Client: What surface does this minibinder cover on its target, a C-type lectin domain-containing protein from Pomacentridae?

The target sequence: MMDTMYKDQGTDNQTIQGSELRRGNRNMDIMISNIPCLIFFPPEKTCPAGWSMFTSTCYLLSQESGSWDEGRKDCKGQGADLVVINSPEEQTFLSMFKRGHTWIGLNDKEKEGTWTWVDGTPLTLSYWRNNQPDNGGGHPQLGEEDCAHFRHEIGYWNDISCTTSLQWICEKQP

The starting binder: SEEKEEEKKVAEKDWKLLLQRMREKGIDPTESEAALEKFEKQPATEQALQDAMAAQLVMVALLQQ

Predicted structure:
């Protein structure tokens, strides 16, 4: 009950008009504030202004474009990292959230052909274009670093040189 | 087009994975299964892909309850 402008100035009349309980926060405010308010105010986390919440995680689509490393640096500067996709729910959400080709937190920079998420989560769920990369992963014969991005509308993943200029999605806990 | 057919394949994969999640949570998958069967039989048009995204978002919303 949030509407308690009326003080308990002493009569059941105020109670019977009920409006005090509707607006009230009045005399019930005192009781709620003292004891029941502690019970009814569980800790709750929200996302910062400009971020979107999905499944208790905060996401931000960059306004700018840059390399994979520039995107990661931007996310880290905001207390976040590039997005890690752990579920089909998350994949589906992010497919709608992005607005074009967009970096995600997956790369083979440390060991060519071996793809790792930025948080160390194992790569078990994937949405690669044309099953790429498959057992060979990336372009080991070229020796270049590759990073993963959403391709446009459906959000399947593609690998490309990490120096390509794309937008990115940051992820952090509230 | 070839690109739309690739998009359809990914949408079908995601749809099937969402259905698996629904079954794990005890959410009735019957309507979403029938919609997937219909989608699999459709050509990969822009409208079909848009309808698929809408259906997948409904499944996500059900999974978030």
């Amino acid at each position: 009950m949030m509407d308690t402008m009326y003080k308990d100035q002493g009569t059941d009349n105020q109670t019977i008009q009920g409006s005090e309980l509707r607006r009230g926060n009045r005399n019930m405010d005192i009781m709620i504030s003292n004891i029941p308010c502690l019970i009814f105010f569980p800790p709750e986390k929200t996302c910062p202004a400009g971020w979107s919440m999905f499944t208790s995680t905060c996401y931000l689509l960059s306004q700018e474009s840059g390399s994979w490393d520039e995107g990661r640096k931007d996310c880290k500067g905001q207390g976040a990292d590039l997005v890690v996709i752990n579920s089909p729910e998350e994949q589906t959400f992010l497919s709608m959230f992005k607005r074009g080709h967009t970096w995600i937190g997956l790369n083979d920079k440390e060991k060519e052909g071996t793809w790792t998420w930025v948080d160390g989560t194992p790569l078990t769920l994937s949405y690669w274009r044309n099953n790429q990369p498959d057992n060979g992963g990336g372009h080991p014969q070229l020796g270049e670093e590759d990073c993963a991005h959403f391709r446009h509308e459906i959000g399947y993943w593609n690998d490309i040189s990490c120096t390509t200029s794309l937008q990115w999605i940051c992820e952090k806990q509230p | 087009s070839e690109e739309k057919e690739e998009e359809k394949k990914v949408a079908e994969k995601d749809w099937k994975l969402l259905l698996q999640r629904m079954r794990e949570k005890g959410i009735d998958p019957t309507e979403s299964e029938a919609a997937l069967e219909k989608f699999e039989k459709q050509p990969a048009t822009e409208q079909a892909l848009q309808d698929a995204m809408a259906a997948q978002l409904v499944m996500v919303a059900l999974l978030q309850q």

Consultant: Its first and third helices cover a target helix running from Pro88 to Met96, the nearby Phe54 and Thr55, and loops carrying Tyr127, Arg129 and Tyr156. Every structure and binding effect here is a computer prediction, not a measurement.

Client: The binder's Met53, on the third helix, grazes the target's Thr92, Ser95 and Ile154. What does lysine in its place do to the predicted strength of the complex?

Consultant: Weakens it. Lysine packs on the target's Met96, but the binder's first helix loses hydrogen bonds to Ser126 and Tyr127. A charge may suit these uncharged neighbours poorly.

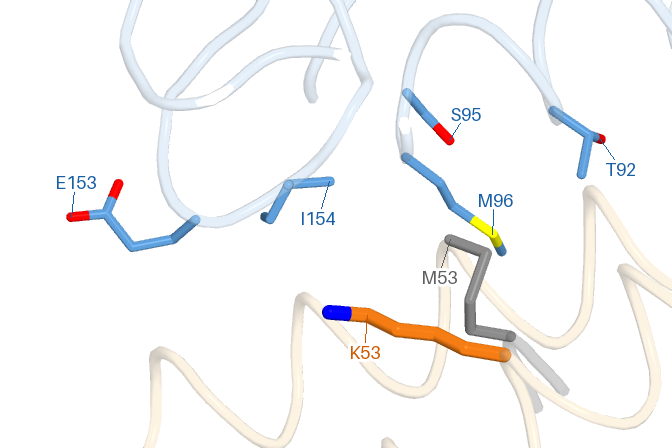
Lysine in place of Met53, with the old side chain gray, the new one orange, and target residues including Ser95 and Met96 blue. Only one of the repeated predictions is pictured each time, with dashes for its possible hydrogen bonds; only those that persist from model to model count as bonds in the text.

Client: Lys13, on the first helix, hydrogen bonds to the backbone of the target's Ser126. Judge tyrosine in its place: does predicted binding drop?

Consultant: Yes, steeply. Tyrosine packs on the target's Tyr127, but the hydrogen bond goes and the binder shifts, losing contacts with Arg129, Arg151 and Tyr156. The ring is probably hard to accommodate.

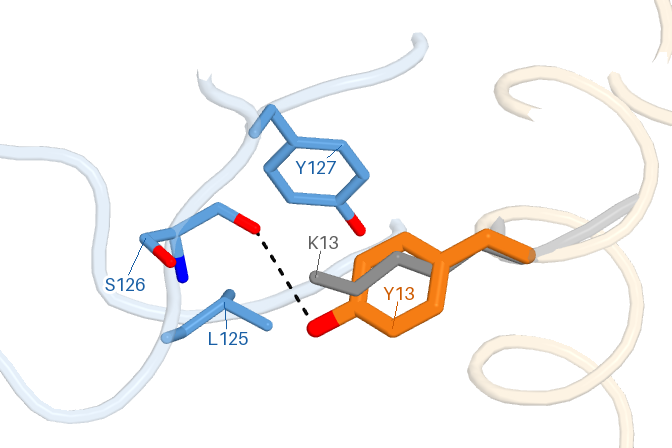
Tyrosine in place of Lys13 near target Ser126 and Tyr127, with the old binder laid onto the new pose.

Client: Leu63, late in the third helix, rests against the target's Glu89. With isoleucine in its place, is the predicted binding stronger or weaker?

Consultant: Stronger, and this becomes the parent sequence. Isoleucine touches the same residue, so the contacts leave the gain unexplained.

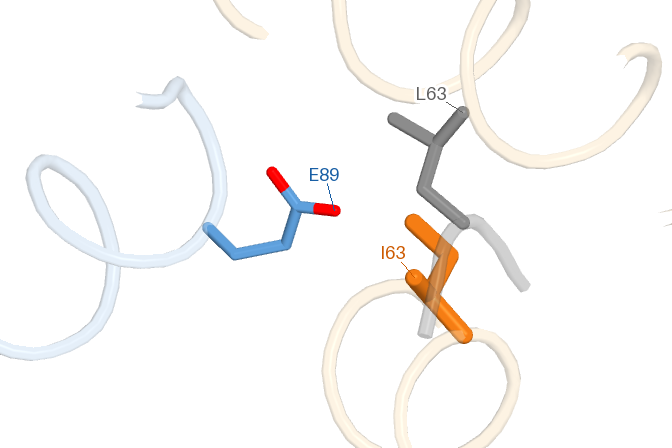
Isoleucine in place of Leu63, beside target Glu89.

Client: Glu6, on the first helix, forms a salt bridge with the target's Arg129 and touches Asn130. True or false: glutamine in its place is predicted to bind less tightly than the parent sequence.

Consultant: False; they are roughly equal, and Glu6 stays. Glutamine touches both residues and hydrogen bonds to Asn130, perhaps offsetting the lost salt bridge.

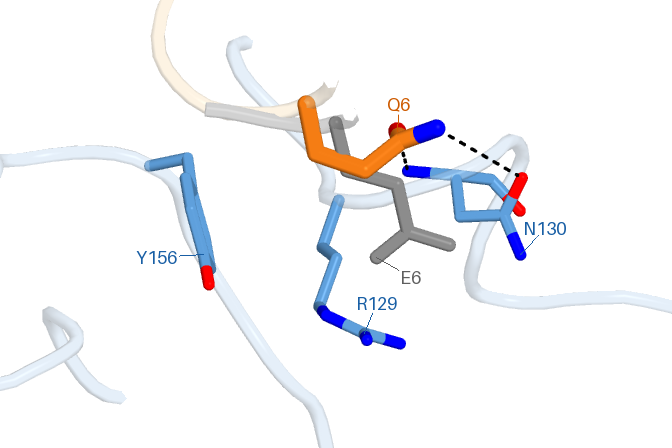
Glutamine in place of Glu6, near target Arg129 and Asn130.

Client: In the current parent sequence, Met53 lies against the target's Ser95. What does lysine in its place do here?

Consultant: It greatly weakens the modelled complex. Lysine again meets the target's Met96, while contacts with Glu89, Thr92 and Tyr127 disappear elsewhere. Both results suggest that a charge here unsettles the wider interface.

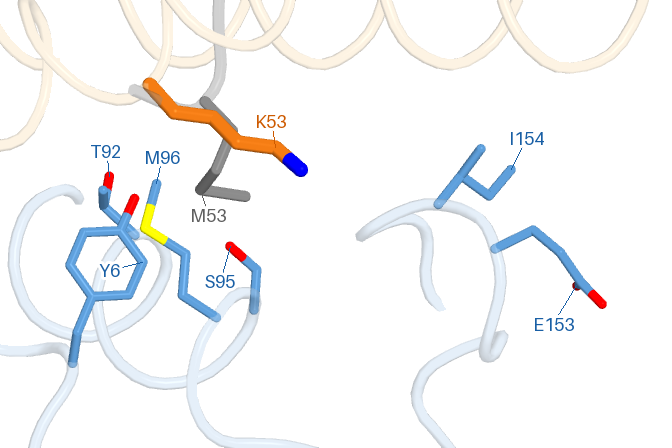
Lysine in place of Met53, near target Ser95, Met96 and Ile154.

Client: Asp14, midway along the first helix, hydrogen bonds to the target's Thr92 and Tyr127. Judge threonine in its place: does predicted binding drop?

Consultant: Yes, sharply. Threonine only brushes the target's Pro88, Thr92 and Tyr127. Its short, branched side chain probably cannot reach far enough to make those bonds.

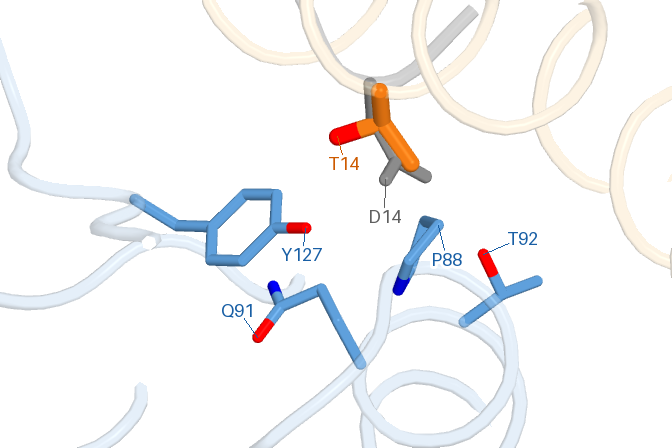
Threonine in place of Asp14, near target Pro88, Thr92 and Tyr127.

Client: The binder's Glu7 packs on the target's Ile154. Would you expect a stronger or weaker binder with alanine in its place?

Consultant: Stronger, by the prediction, so the mutation is kept. Alanine touches both Ile154 and Tyr156 of the target. A methyl group likely suits that hydrophobic pair, and it removes a negative charge that sits near the target's Glu153 in the starting model.

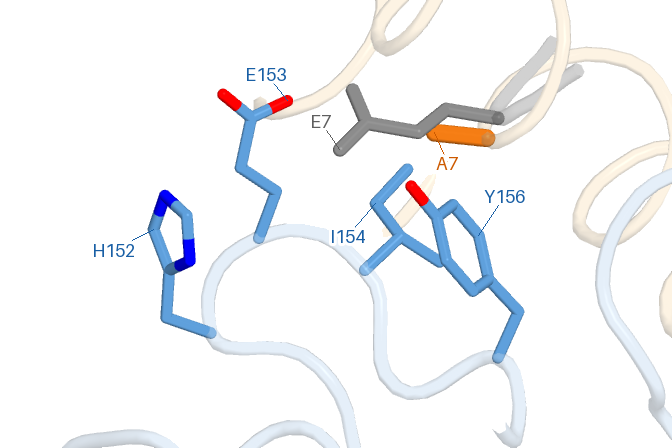
Alanine in place of Glu7, near target Glu153, Ile154 and Tyr156.

Client: Asp14 still bridges the target's Thr92 and Tyr127. True or false: asparagine in its place is predicted to bind less tightly than the parent sequence.

Consultant: False; it binds more tightly in the model and is carried forward. Asparagine keeps both hydrogen bonds and adds packing on the target's Pro88. It offers nearly the same shape without a charge, which probably makes it easier to bury.

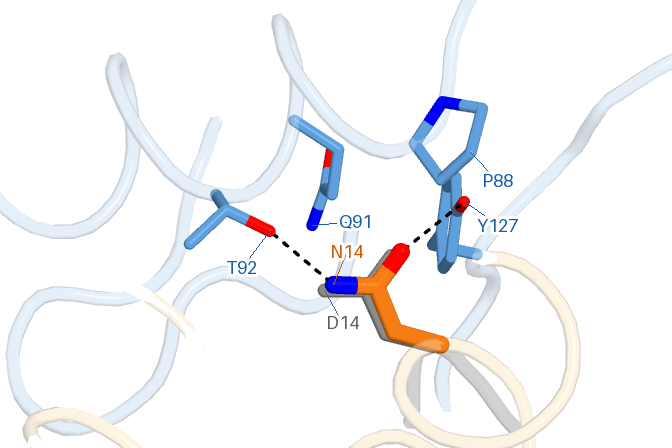
Asparagine in place of Asp14, near target Pro88, Thr92 and Tyr127.

Client: Glu6 pairs with the target's Arg129 and touches Asn130. What does lysine in its place do to the complex?

Consultant: It weakens it greatly in the prediction. Lysine puts a positive charge beside Arg129, although the binder's Glu3 takes over the salt bridge. Since neutral glutamine is tolerated, repulsion is the likelier cause than the missing acid.

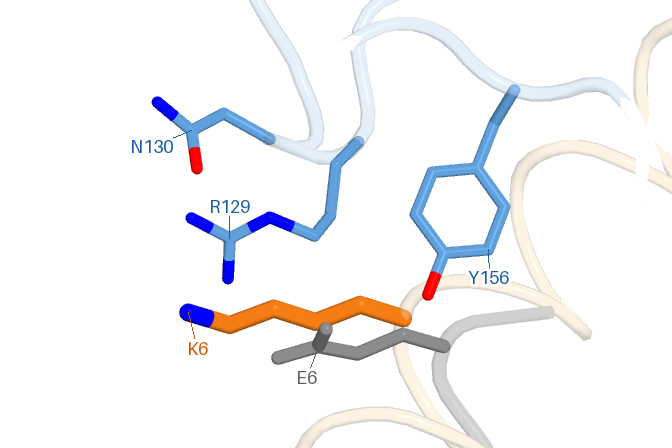
Lysine in place of Glu6, near target Arg129 and Asn130.

Client: The binder's Glu3 forms a salt bridge with the target's Arg151, hydrogen bonds to Tyr156 and sits near Glu153. Judge proline in its place: does predicted binding drop?

Consultant: No, it holds steady, and Glu3 stays. Proline merely skims Tyr156. Relief from the like charge of Glu153 may balance the lost bonds, and proline is often tolerated in a helix's first turn.

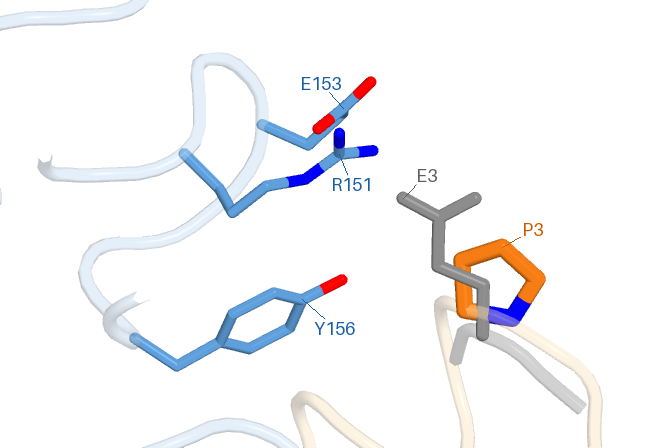
Proline in place of Glu3, near target Arg151, Glu153 and Tyr156.

Client: Leu18, on the first helix, packs on the target's Pro88 and Glu89. With phenylalanine in its place, is the binder stronger or weaker?

Consultant: Much weaker, as predicted, and the model gives no reliable placement for it. The ring may be too large, but there are no trustworthy contacts to confirm that.

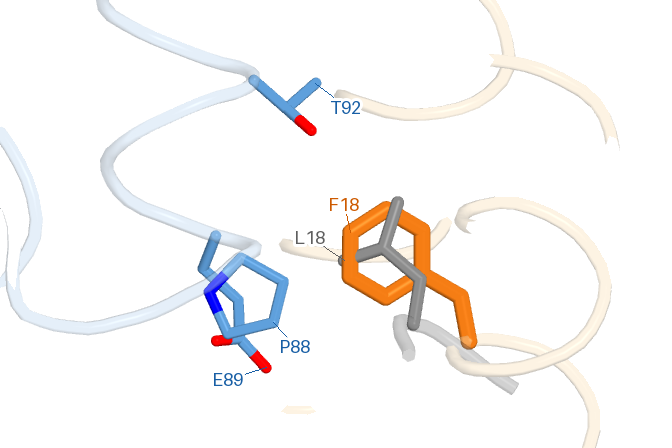
Phenylalanine in place of Leu18, with target Pro88, Glu89 and Thr92.

Client: Val60, on the third helix, nestles against the target's Phe54, Glu89 and Thr92. True or false: serine in its place is predicted to bind less tightly than the parent sequence.

Consultant: True. Serine keeps only the Glu89 contact. A small polar group probably cannot replace valine's nonpolar packing.

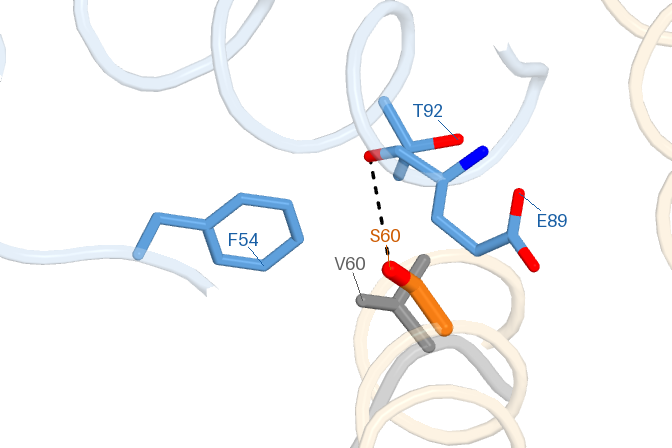
Serine in place of Val60, near target Phe54, Glu89 and Thr92.

Client: The binder's Leu17 touches the target's Pro88 and Tyr127. What does histidine in its place do to predicted binding?

Consultant: Nothing notable, so leucine stays. Histidine keeps both contacts and also reaches the target's Leu125. The site seems to have room for this ring without rewarding it.

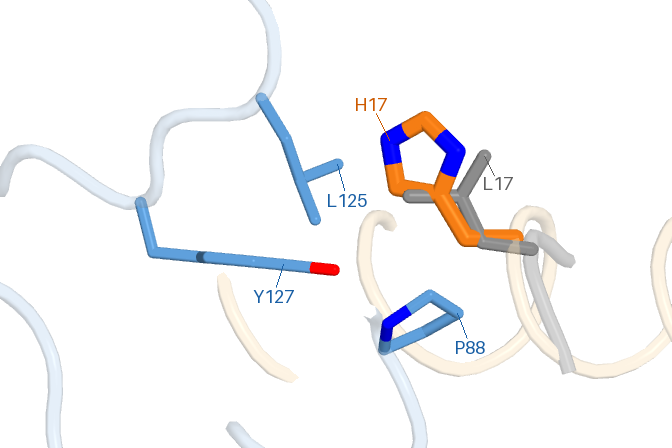
Histidine in place of Leu17, near target Pro88, Leu125 and Tyr127.

Client: With Ala7 and Asn14 now in the binder, Glu6 still contacts the target's Arg129 and Asn130. Judge glutamine in its place: does predicted binding drop?

Consultant: No, it holds steady, and the parent sequence is unchanged. Glutamine touches both residues plus the target's Tyr156, and hydrogen bonds to the Asn130 backbone. Again the salt bridge looks replaceable.

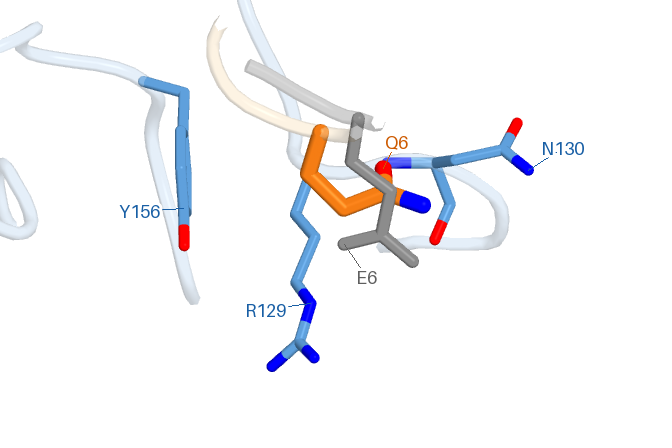
Glutamine in place of Glu6, near target Arg129, Asn130 and Tyr156.

Client: Asn14 packs on the target's Pro88 and hydrogen bonds to Thr92 and Tyr127. With glutamine in its place, is the binder stronger or weaker?

Consultant: Far weaker in the model. Glutamine bonds to the target's Thr92, Tyr156 and Pro88 backbone but leaves Tyr127. The binder shifts, and its Lys13 lets go of the target's Ser126. One extra methylene seems to overshoot the spacing that aspartate and asparagine fit.

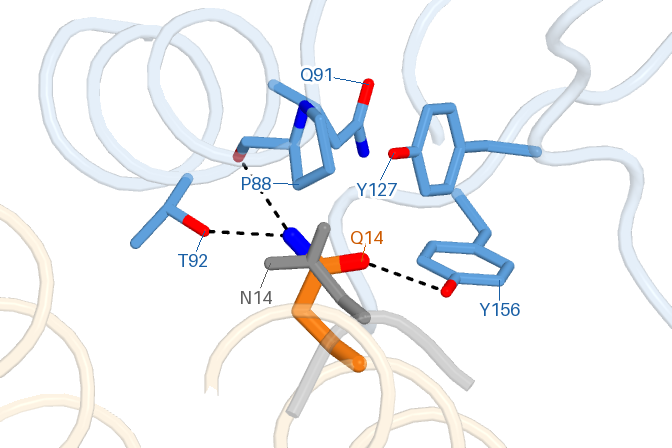
Glutamine in place of Asn14, near target Pro88, Thr92, Tyr127 and Tyr156.

Client: Val60 sits against the target's Phe54, Glu89 and Thr92. True or false: alanine in its place is predicted to bind less tightly than the parent sequence.

Consultant: True. Alanine retains Glu89 and Thr92 but, like serine, misses Phe54. Being nonpolar is apparently not enough without valine's bulk.

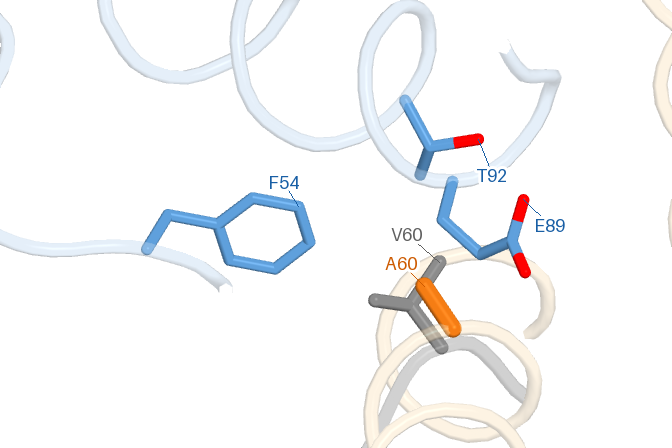
Alanine in place of Val60, near target Phe54, Glu89 and Thr92.

Client: Ile63 rests on the target's Glu89. What does leucine in its place do to predicted binding?

Consultant: Nothing notable, and isoleucine stays. Leucine makes the same contact. Isoleucine's earlier advantage may therefore depend on the surrounding sequence, or be less firm than it seems.

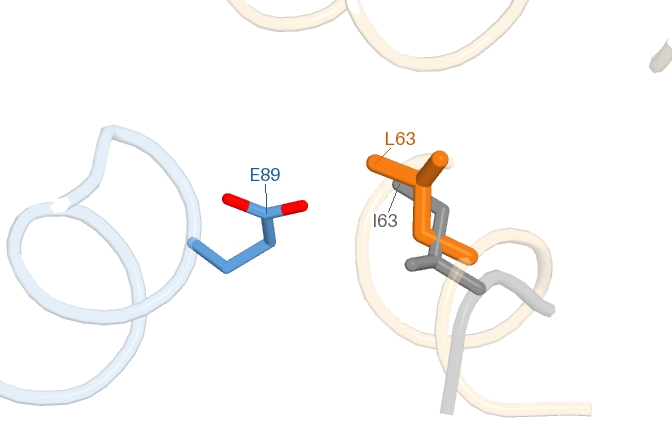
Leucine in place of Ile63, beside target Glu89.

Client: Which design comes out best overall?

Consultant: The one with alanine in place of Glu7, asparagine in place of Asp14 and isoleucine in place of Leu63. It is predicted to bind far better than the start, with a confidently modelled interface.

Its sequence: SEEKEEAKKVAEKNWKLLLQRMREKGIDPTESEAALEKFEKQPATEQALQDAMAAQLVMVALIQQ

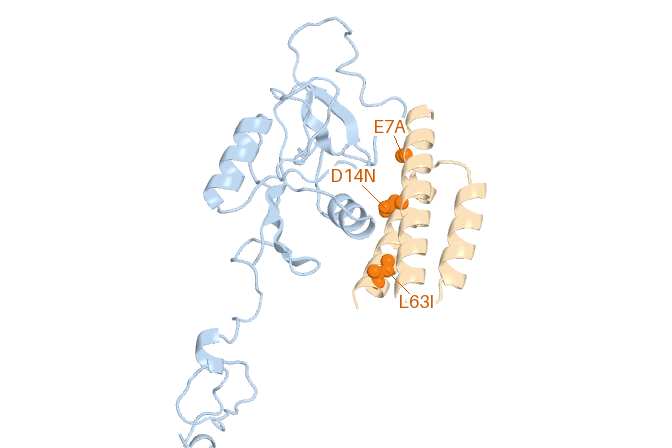
The final complex, with the target pale blue, the binder pale orange, and side chains that differ from the start as orange spheres.

Client: So what does this target want from a binder?

Consultant: The predictions favor asparagine at binder position 14, bridging the target's Thr92 and Tyr127, and alanine at 7, against Ile154 and Tyr156. They favor keeping the binder's Lys13 for the target's Ser126 backbone, Leu18 for Pro88 and Glu89, Met53 for Ser95, and Val60 for Phe54 and Thr92. The binder's Val10, Arg21 and Leu57 also line the interface, though no variant tests them.

There is more freedom at binder position 3 (glutamate or proline), 6 (glutamate or glutamine), 17 (leucine or histidine) and 63 (isoleucine or leucine). The predictions argue against lysine at 6 or 53, large aromatic rings at 13 or 18, threonine or glutamine at 14, and shrinking the side chain at 60.